Student: The target is a Rieske domain-containing protein from an unclassified Bacteroides, possibly just one domain of it.

Its sequence is: MYKFFFFFLVIFFLPGCNDTFYSSIPNAPVNFICSLAQSPYVIITTTNQFFTVQKTSSGFSGINTAGQKISGNKYGFYFGYGGILVGNSAFNGYCAFDLACPYEYKEYNKKVSVELQTDGIGTAICPVCQTKYDLNNGGIPKEGDSKERLKPYKVTLFMENGVENIAVSN

My starting minibinder is: LLFFLPLMKGMSKEEKIKFLRQQIKKQERFIKMLREFLEERERSGDNSEETRRKIRRARITLRQVKFENEVFKMMLKMLEA

Predicted structure:
Amino acid sequence: MYKFFFFFLVIFFLPGCNDTFYSSIPNAPVNFICSLAQSPYVIITTTNQFFTVQKTSSGFSGINTAGQKISGNKYGFYFGYGGILVGNSAFNGYCAFDLACPYEYKEYNKKVSVELQTDGIGTAICPVCQTKYDLNNGGIPKEGDSKERLKPYKVTLFMENGVENIAVSN
Amino acid sequence: LLFFLPLMKGMSKEEKIKFLRQQIKKQERFIKMLREFLEERERSGDNSEETRRKIRRARITLRQVKFENEVFKMMLKMLEA
């Protein structure tokens, strides 16, 4: 005598965790790679150190938190919408952000790149709205008018020829 | 810490002293920021895994930067002697 067991799979629908990270900053390709064994990039192996890179007519340029200038002309790199900021945050480890101020973009449709500060506490400031972004804590605004954090990018560490590298991508 | 030594190699004595004083000030501001973060998290009672990771990272970082601060102060003292 065979009994048919109907297993009711009761799917409990919890309200989905809306885990979508929103950014008002337009999507643009990001691909940048550097050696963490070479100056001026090596500084970010220390916590609370950062650098910027932005596209120029002849390649790219930037600066790190020690005041060292960055320049290069390697092909195949993409720097997002406003440029990229890369560093080693106190609270989240290696991190990267777009340099575009979300307040200036969202409110005024302006492309304004935030400026890396040398205040020793991981600040980037929008030169127009004066919003201060906390680079050690996910790029959240800590002073000023913005309600939106800096757009984050993915960072990946990898070994190549015995040397540690960092890749920034979206 | 060790990433700043090559930067100092081309500096005069006076430039080294100025650089070290600036770095010591930045380190002290960062130490204050880390301490304030830890105090705030202690008051909040937030026990999430994300918060616990941030606290662990901040405590390790605080210990490291305090050590670096003492090293830079010692270097400054030796240059000024």
């Amino acid at each position: 005598m065979y009994k048919f067991f109907f297993f009711f799979l009761v799917i409990f629908f919890l309200p989905g965790c809306n885990d979508t990270f929103y950014s008002s900053i337009p999507n643009a390709p990001v691909n940048f790679i550097c050696s963490l064994a070479q100056s001026p990039y090596v500084i970010i192996t220390t916590t609370n150190q950062f650098f910027t890179v932005q596209k120029t007519s002849s390649g790219f340029s930037g600066i790190n938190t020690a005041g060292q200038k960055i320049s290069g002309n390697k092909y195949g790199f993409y720097f997002g919408y406003g440029g990229i900021l890369v560093g080693n945050s106190a609270f989240n480890g290696y991190c990267a952000f777009d340099l575009a101020c979300p307040y200036e973009y969202k409110e005024y449709n302006k492309k304004v790149s935030v400026e890396l500060q040398t205040d020793g506490i991981g600040t980037a400031i929008c030169p127009v709205c004066q919003t201060k972004y906390d680079l050690n804590n996910g790029g959240i605004p800590k002073e000023g008018d913005s309600k939106e954090r800096l757009k984050p990018y993915k960072v990946t560490l990898f070994m190549e020829n015995g040397v540690e590298n960092i890749a920034v991508s979206n | 810490l060790l990433f700043f030594l090559p930067l100092m190699k081309g500096m005069s004595k006076e430039e080294k002293i100025k650089f070290l004083r600036q770095q010591i000030k930045k380190q002290e501001r960062f130490i204050k920021m880390l301490r304030e973060f830890l105090e705030e998290r202690e008051r909040s009672g937030d026990n999430s895994e994300e918060t616990r990771r941030k606290i662990r990272r901040a405590r390790i970082t605080l210990r490291q930067v305090k050590f670096e601060n003492e090293v830079f102060k010692m270097m400054l003292k030796m240059l000024e002697a």

Where is the site?

Tutor: It is mostly loops, including target T46, T47, A90 to N92 and T118 to I121, with a helical stretch around I43 and strand residues such as N48 and Q68. All structures and binding effects here are predicted, not measured. We compare each mutant with the template, the best design so far.

Student: Binder F37, in helix 2, rests against target F91. I need predicted binding at least as good as the template's. Does F37Y clear that bar?

Tutor: Yes, it matches it. Tyrosine keeps the ring and the contact, and its hydroxyl appears to add little. We keep the starting design.

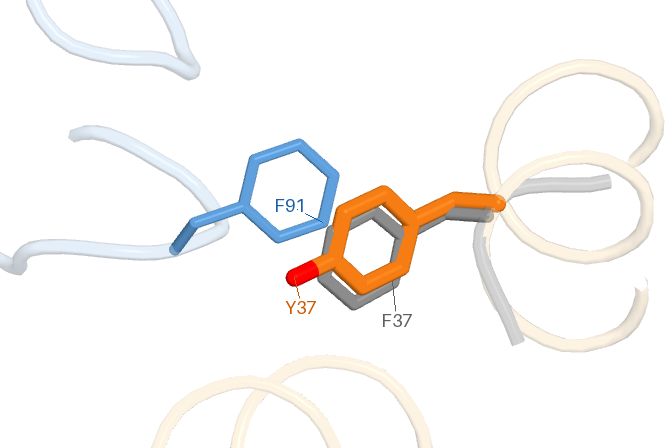
F37Y beside target F91, with the old side chain gray, the new one orange and target residues blue. Dashes in these pictures mark polar contacts in a single prediction; the description keeps to bonds found in a majority of the models.

Student: Binder F30, also in helix 2, lies against target N48 and A90. Does F30G damage predicted binding?

Tutor: It does, severely. Glycine only grazes target N48, G120 and I121, the binder shifts, and its M33 loses target F91. Removing the ring probably leaves a hole, and glycine also tends to destabilize helices.

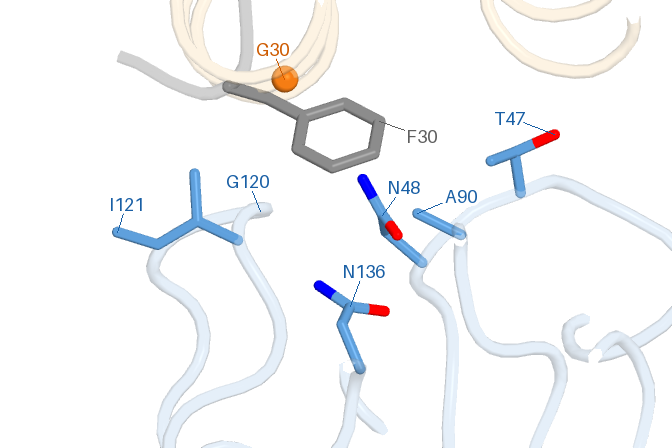
F30G with target T47, N48, A90, G120, I121 and N136.

Student: Binder K26, in helix 2, touches target T118 and G120. Is K26E predicted to bind more tightly or more loosely?

Tutor: Far more loosely. Glutamate keeps G120 but loses T118. Its negative charge may be unwelcome so near target D119.

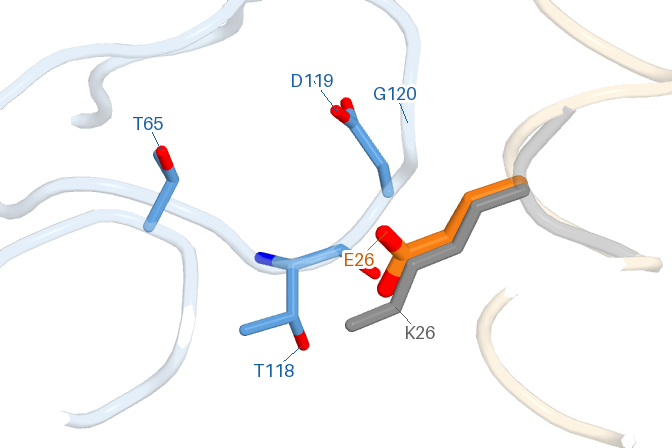
K26E with target T65, T118, D119 and G120.

Student: Binder L1, in the opening loop, brushes target T46. Does L1F meet the template's standard?

Tutor: Yes, it is predicted to be level. F1 hydrogen-bonds to T46 through its backbone, which needs no ring. The template stays.

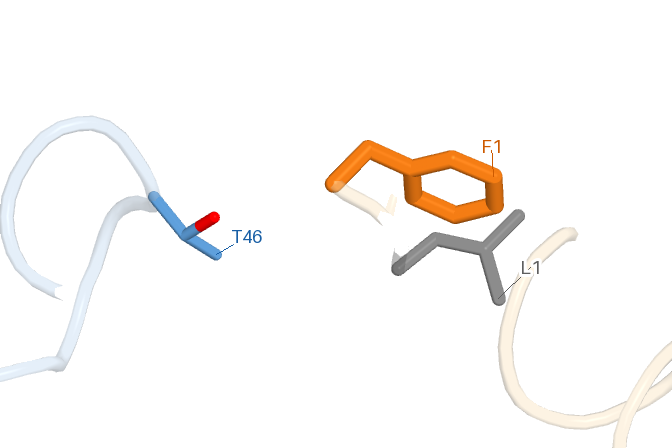
L1F beside target T46.

Student: Binder T61, in helix 3, sits against target T47. Does T61A harm binding?

Tutor: It doesn't; predicted binding improves. Alanine still touches T47, so the contacts alone don't explain the gain. A smaller side chain may fit more comfortably, and alanine suits helices better than threonine. T61A enters the template.

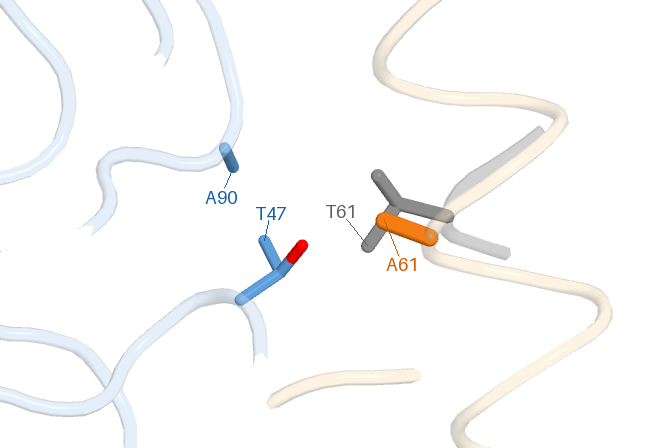
T61A with target T47 and A90.

Student: In this template, binder F3, in the opening loop, contacts target I43. Is F3W tighter or looser?

Tutor: Tighter, as modelled. Tryptophan reaches target V42 and A66 as well as I43, so its broader ring plausibly covers more of this nonpolar patch. We carry F3W forward.

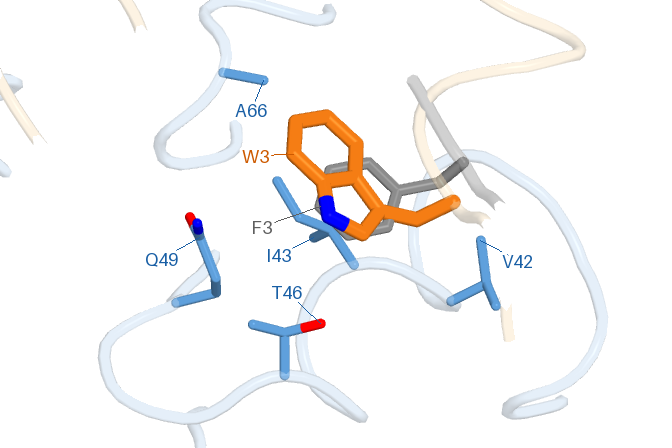
F3W with target V42, I43, T46, Q49 and A66.

Student: Binder E42, in helix 2, has no lasting contact with the target. Does E42K clear the bar?

Tutor: Yes, predicted binding matches the template's. Lysine finds no steady partner either, which is probably why reversing the charge matters so little. We leave it out.

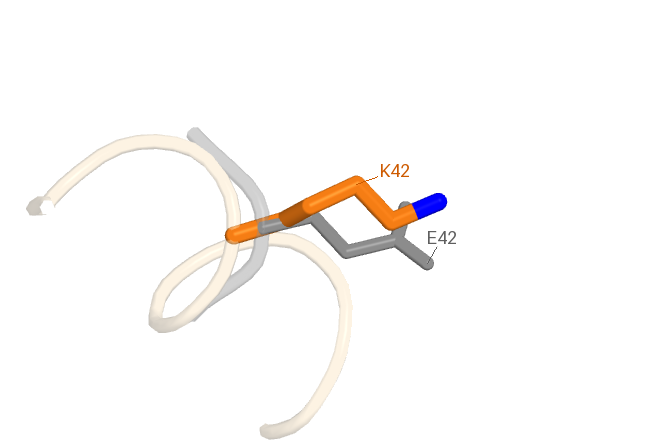
E42K, with no target residue close enough to show.

Student: Binder F30 now touches target T47, N48 and A90, while binder A58, in helix 3, meets target F91. Do F30S and A58R together damage binding?

Tutor: They do; predicted binding suffers badly. S30 hydrogen-bonds to target N48, and R58 lies against F91 and bonds to its backbone. But the ring's packing is gone, binder K54 and R57 lose F91, and R57 also loses target N92. The new bonds apparently cannot make up for that, though we can't divide the blame between the replacements.

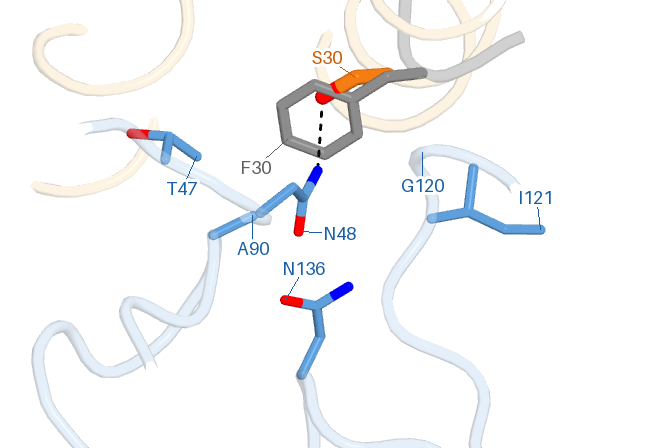
F30S with target T47, N48, A90, G120, I121 and N136.

Student: Binder R53, in helix 3, only skims target F91 and N92. Is R53H tighter or looser?

Tutor: Neither; predicted affinity matches the template's. Histidine makes no steady contact, while binder R57 gains hydrogen bonds to the backbone of target S89 and A90. Position 53 seems peripheral, and the template stands.

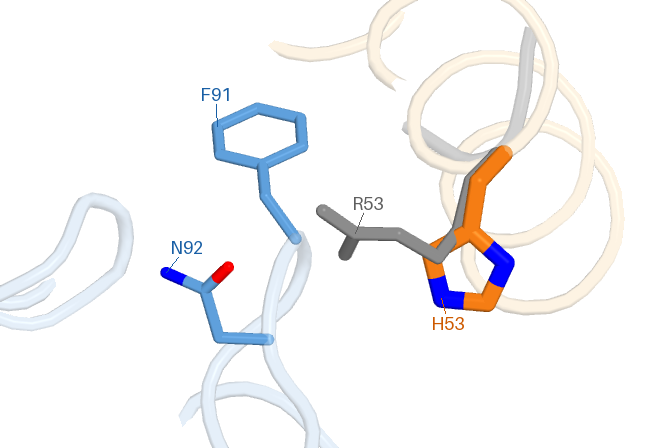
R53H with target F91 and N92.

Student: Suppose we pair R53H, at that same light contact, with F37L, where the binder's ring meets target F91. Is that at least as good as the template?

Tutor: Yes, about equal in the prediction. L37 still touches F91, and H53 stays out of contact. Binder R41 gains target F91 and N137, while binder M33 loses F91, among other shifts. Position 37 apparently needn't be aromatic, but neither replacement is kept.

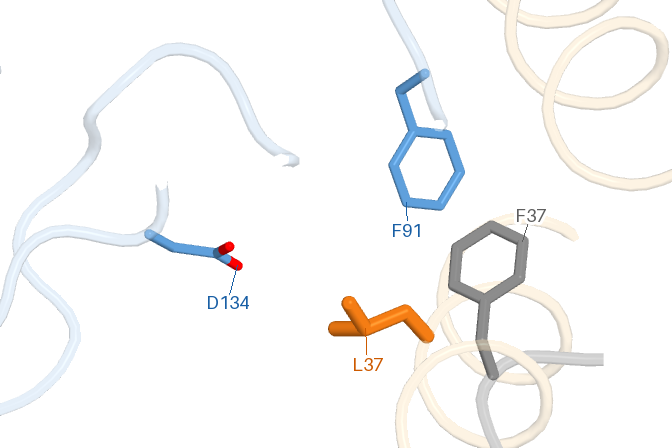
F37L with target F91 and D134.

Student: Binder A61 rests on target T47. Does A61R hurt binding?

Tutor: It does; predicted binding falls sharply, even though arginine keeps the contact and adds a hydrogen bond to T47. Since alanine also beats threonine here, I infer that space is limited and a long, charged side chain fits poorly.

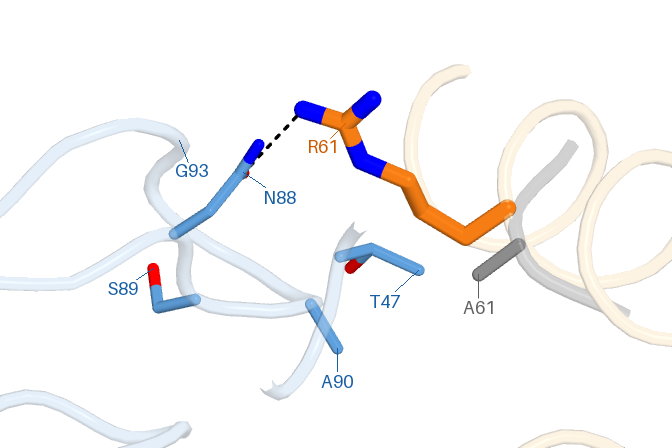
A61R with target T47, N88, S89, A90 and G93.

Student: Back to binder K26, against target T118 and G120. Is K26F tighter or looser?

Tutor: Neither, by prediction. The ring keeps both contacts and adds target N48, Q49 and T65, but binder L34 and A58 lose target F91, so gains and losses may cancel. Positive charge seems dispensable here, which suggests glutamate's trouble is its negative charge or poorer packing. The template keeps lysine.

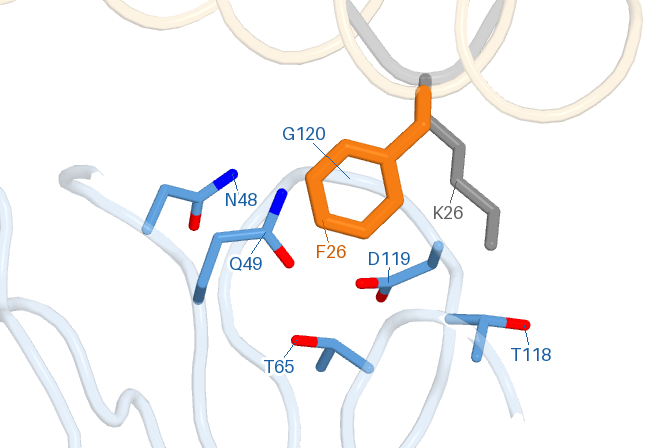
K26F with target N48, Q49, T65, T118, D119 and G120.

Student: Binder L1 now lightly touches target V42 and T45, and binder F30 lies against target T47, N48 and A90. Does L1S with F30Y clear the bar?

Tutor: Yes, and it is predicted to surpass it. S1 hydrogen-bonds to T45. Y30 keeps the ring's contacts and adds a hydrogen bond to T47. Gaining polar bonds without sacrificing that packing probably helps, although neither replacement can be credited alone. Both join the template.

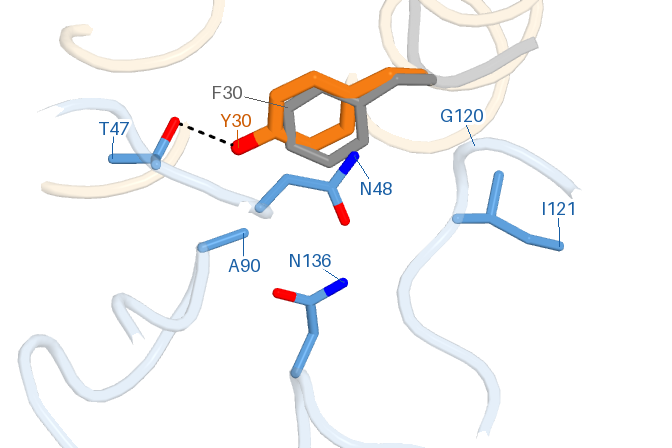
F30Y with target T47, N48, A90, G120, I121 and N136.

Student: Binder L7, in helix 1, touches target Q68, and binder F37 touches target F91. Do L7A and F37Y together damage binding?

Tutor: They don't; predicted binding is stable. Both contacts persist, while binder P6 gains target S39 and binder K26 bonds to the backbone of target T65. Leucine's bulk seems unnecessary at position 7. The template is unchanged.

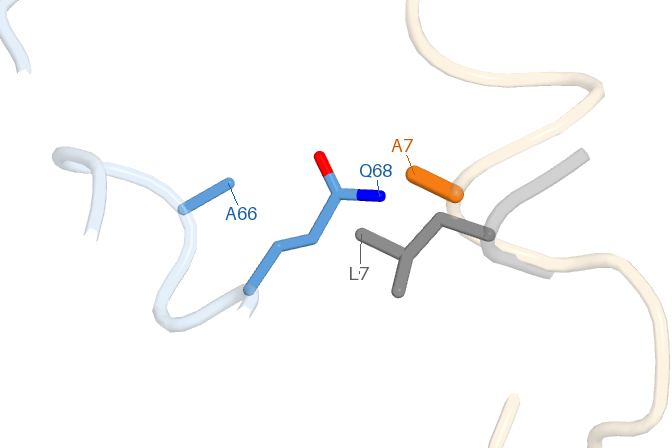
L7A with target A66 and Q68.

Student: Binder W3 covers target V42, I43 and A66. Is the reversal W3F tighter or looser?

Tutor: Neither; modelled affinity is about the same. Phenylalanine keeps V42 and I43 but loses A66. Binder S1 moves from target T45 to T46 and Q49, and binder Y30 loses its packing against target T47. Tryptophan's earlier advantage may therefore depend on the surrounding residues. It stays in the template.

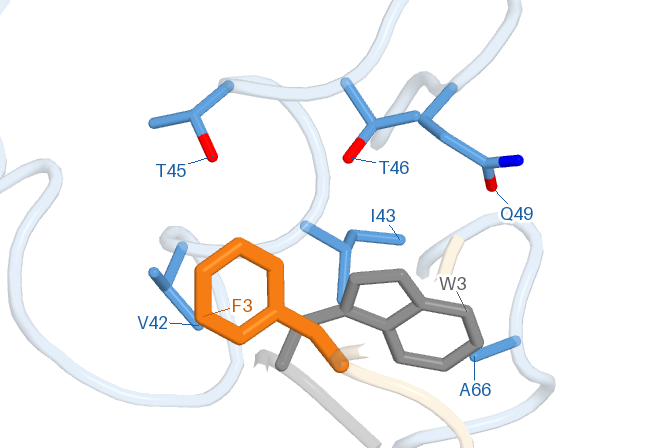
W3F with target V42, I43, T45, T46, Q49 and A66.

Student: Binder Y30 hydrogen-bonds to target T47 and touches target N48 and A90. Does Y30H hold up against the template?

Tutor: No, its predicted binding falls short. Histidine keeps the T47 bond and N48 contact, and adds a backbone-to-backbone bond with target G120, but no longer nestles against T47 or A90. New hydrogen bonds elsewhere don't rescue it. The smaller, more polar ring probably fills this space less well, so Y30 remains.

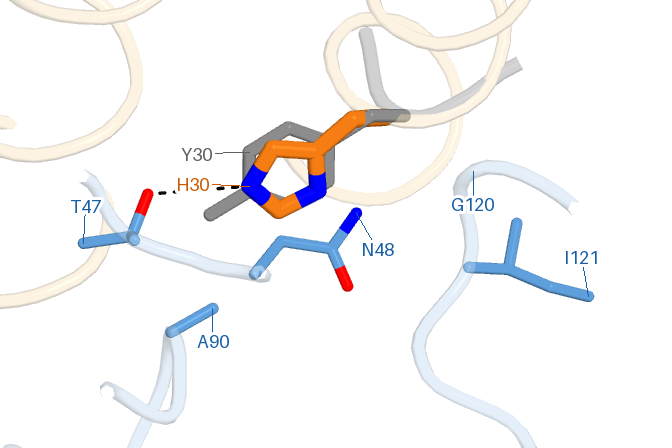
Y30H with target T47, N48, A90, G120 and I121.

Student: Which design is best overall?

Tutor: The one carrying L1S, F3W, F30Y and T61A. It is predicted to bind far better than the starting design, and its interface is modelled with confidence.

Its sequence is: SLWFLPLMKGMSKEEKIKFLRQQIKKQERYIKMLREFLEERERSGDNSEETRRKIRRARIALRQVKFENEVFKMMLKMLEA

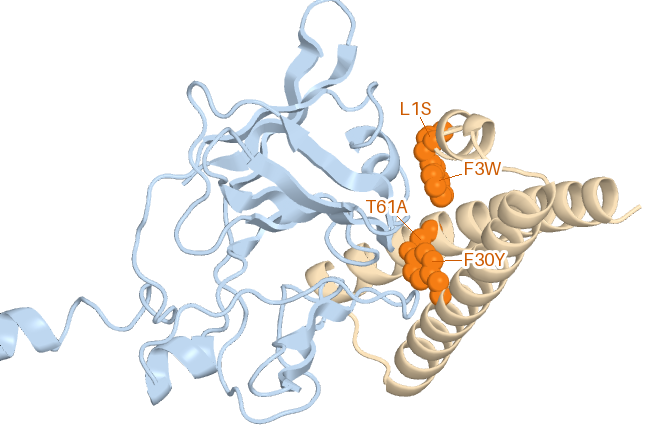
The final complex, with the target pale blue, the binder pale orange and side chains that differ from the start as orange spheres.

Student: So what does this target want from a binder?

Tutor: The predictions favor a large aromatic ring at binder position 30, against target T47, N48 and A90, with a small residue, alanine, at binder position 61 beside T47. The best design uses tyrosine at 30, together with serine at 1 bonding to target T45. At binder position 3, either tryptophan or phenylalanine can cover target V42 and I43.

Target F91 is surrounded by binder M33, L34, F37, K54, R57 and A58. Of these, position 37 accepts phenylalanine, tyrosine or leucine. Along the target's T118 to G120 loop, binder position 26 takes lysine or phenylalanine, and binder R29 bonds to the backbone of D119. Binder positions 7, 42 and 53 tolerate the replacements tried.

The predictions argue against glutamate at 26, arginine at 61 and shrinking the ring at 30. They also suggest that an extra hydrogen bond is worth little when it comes at the cost of a good fit.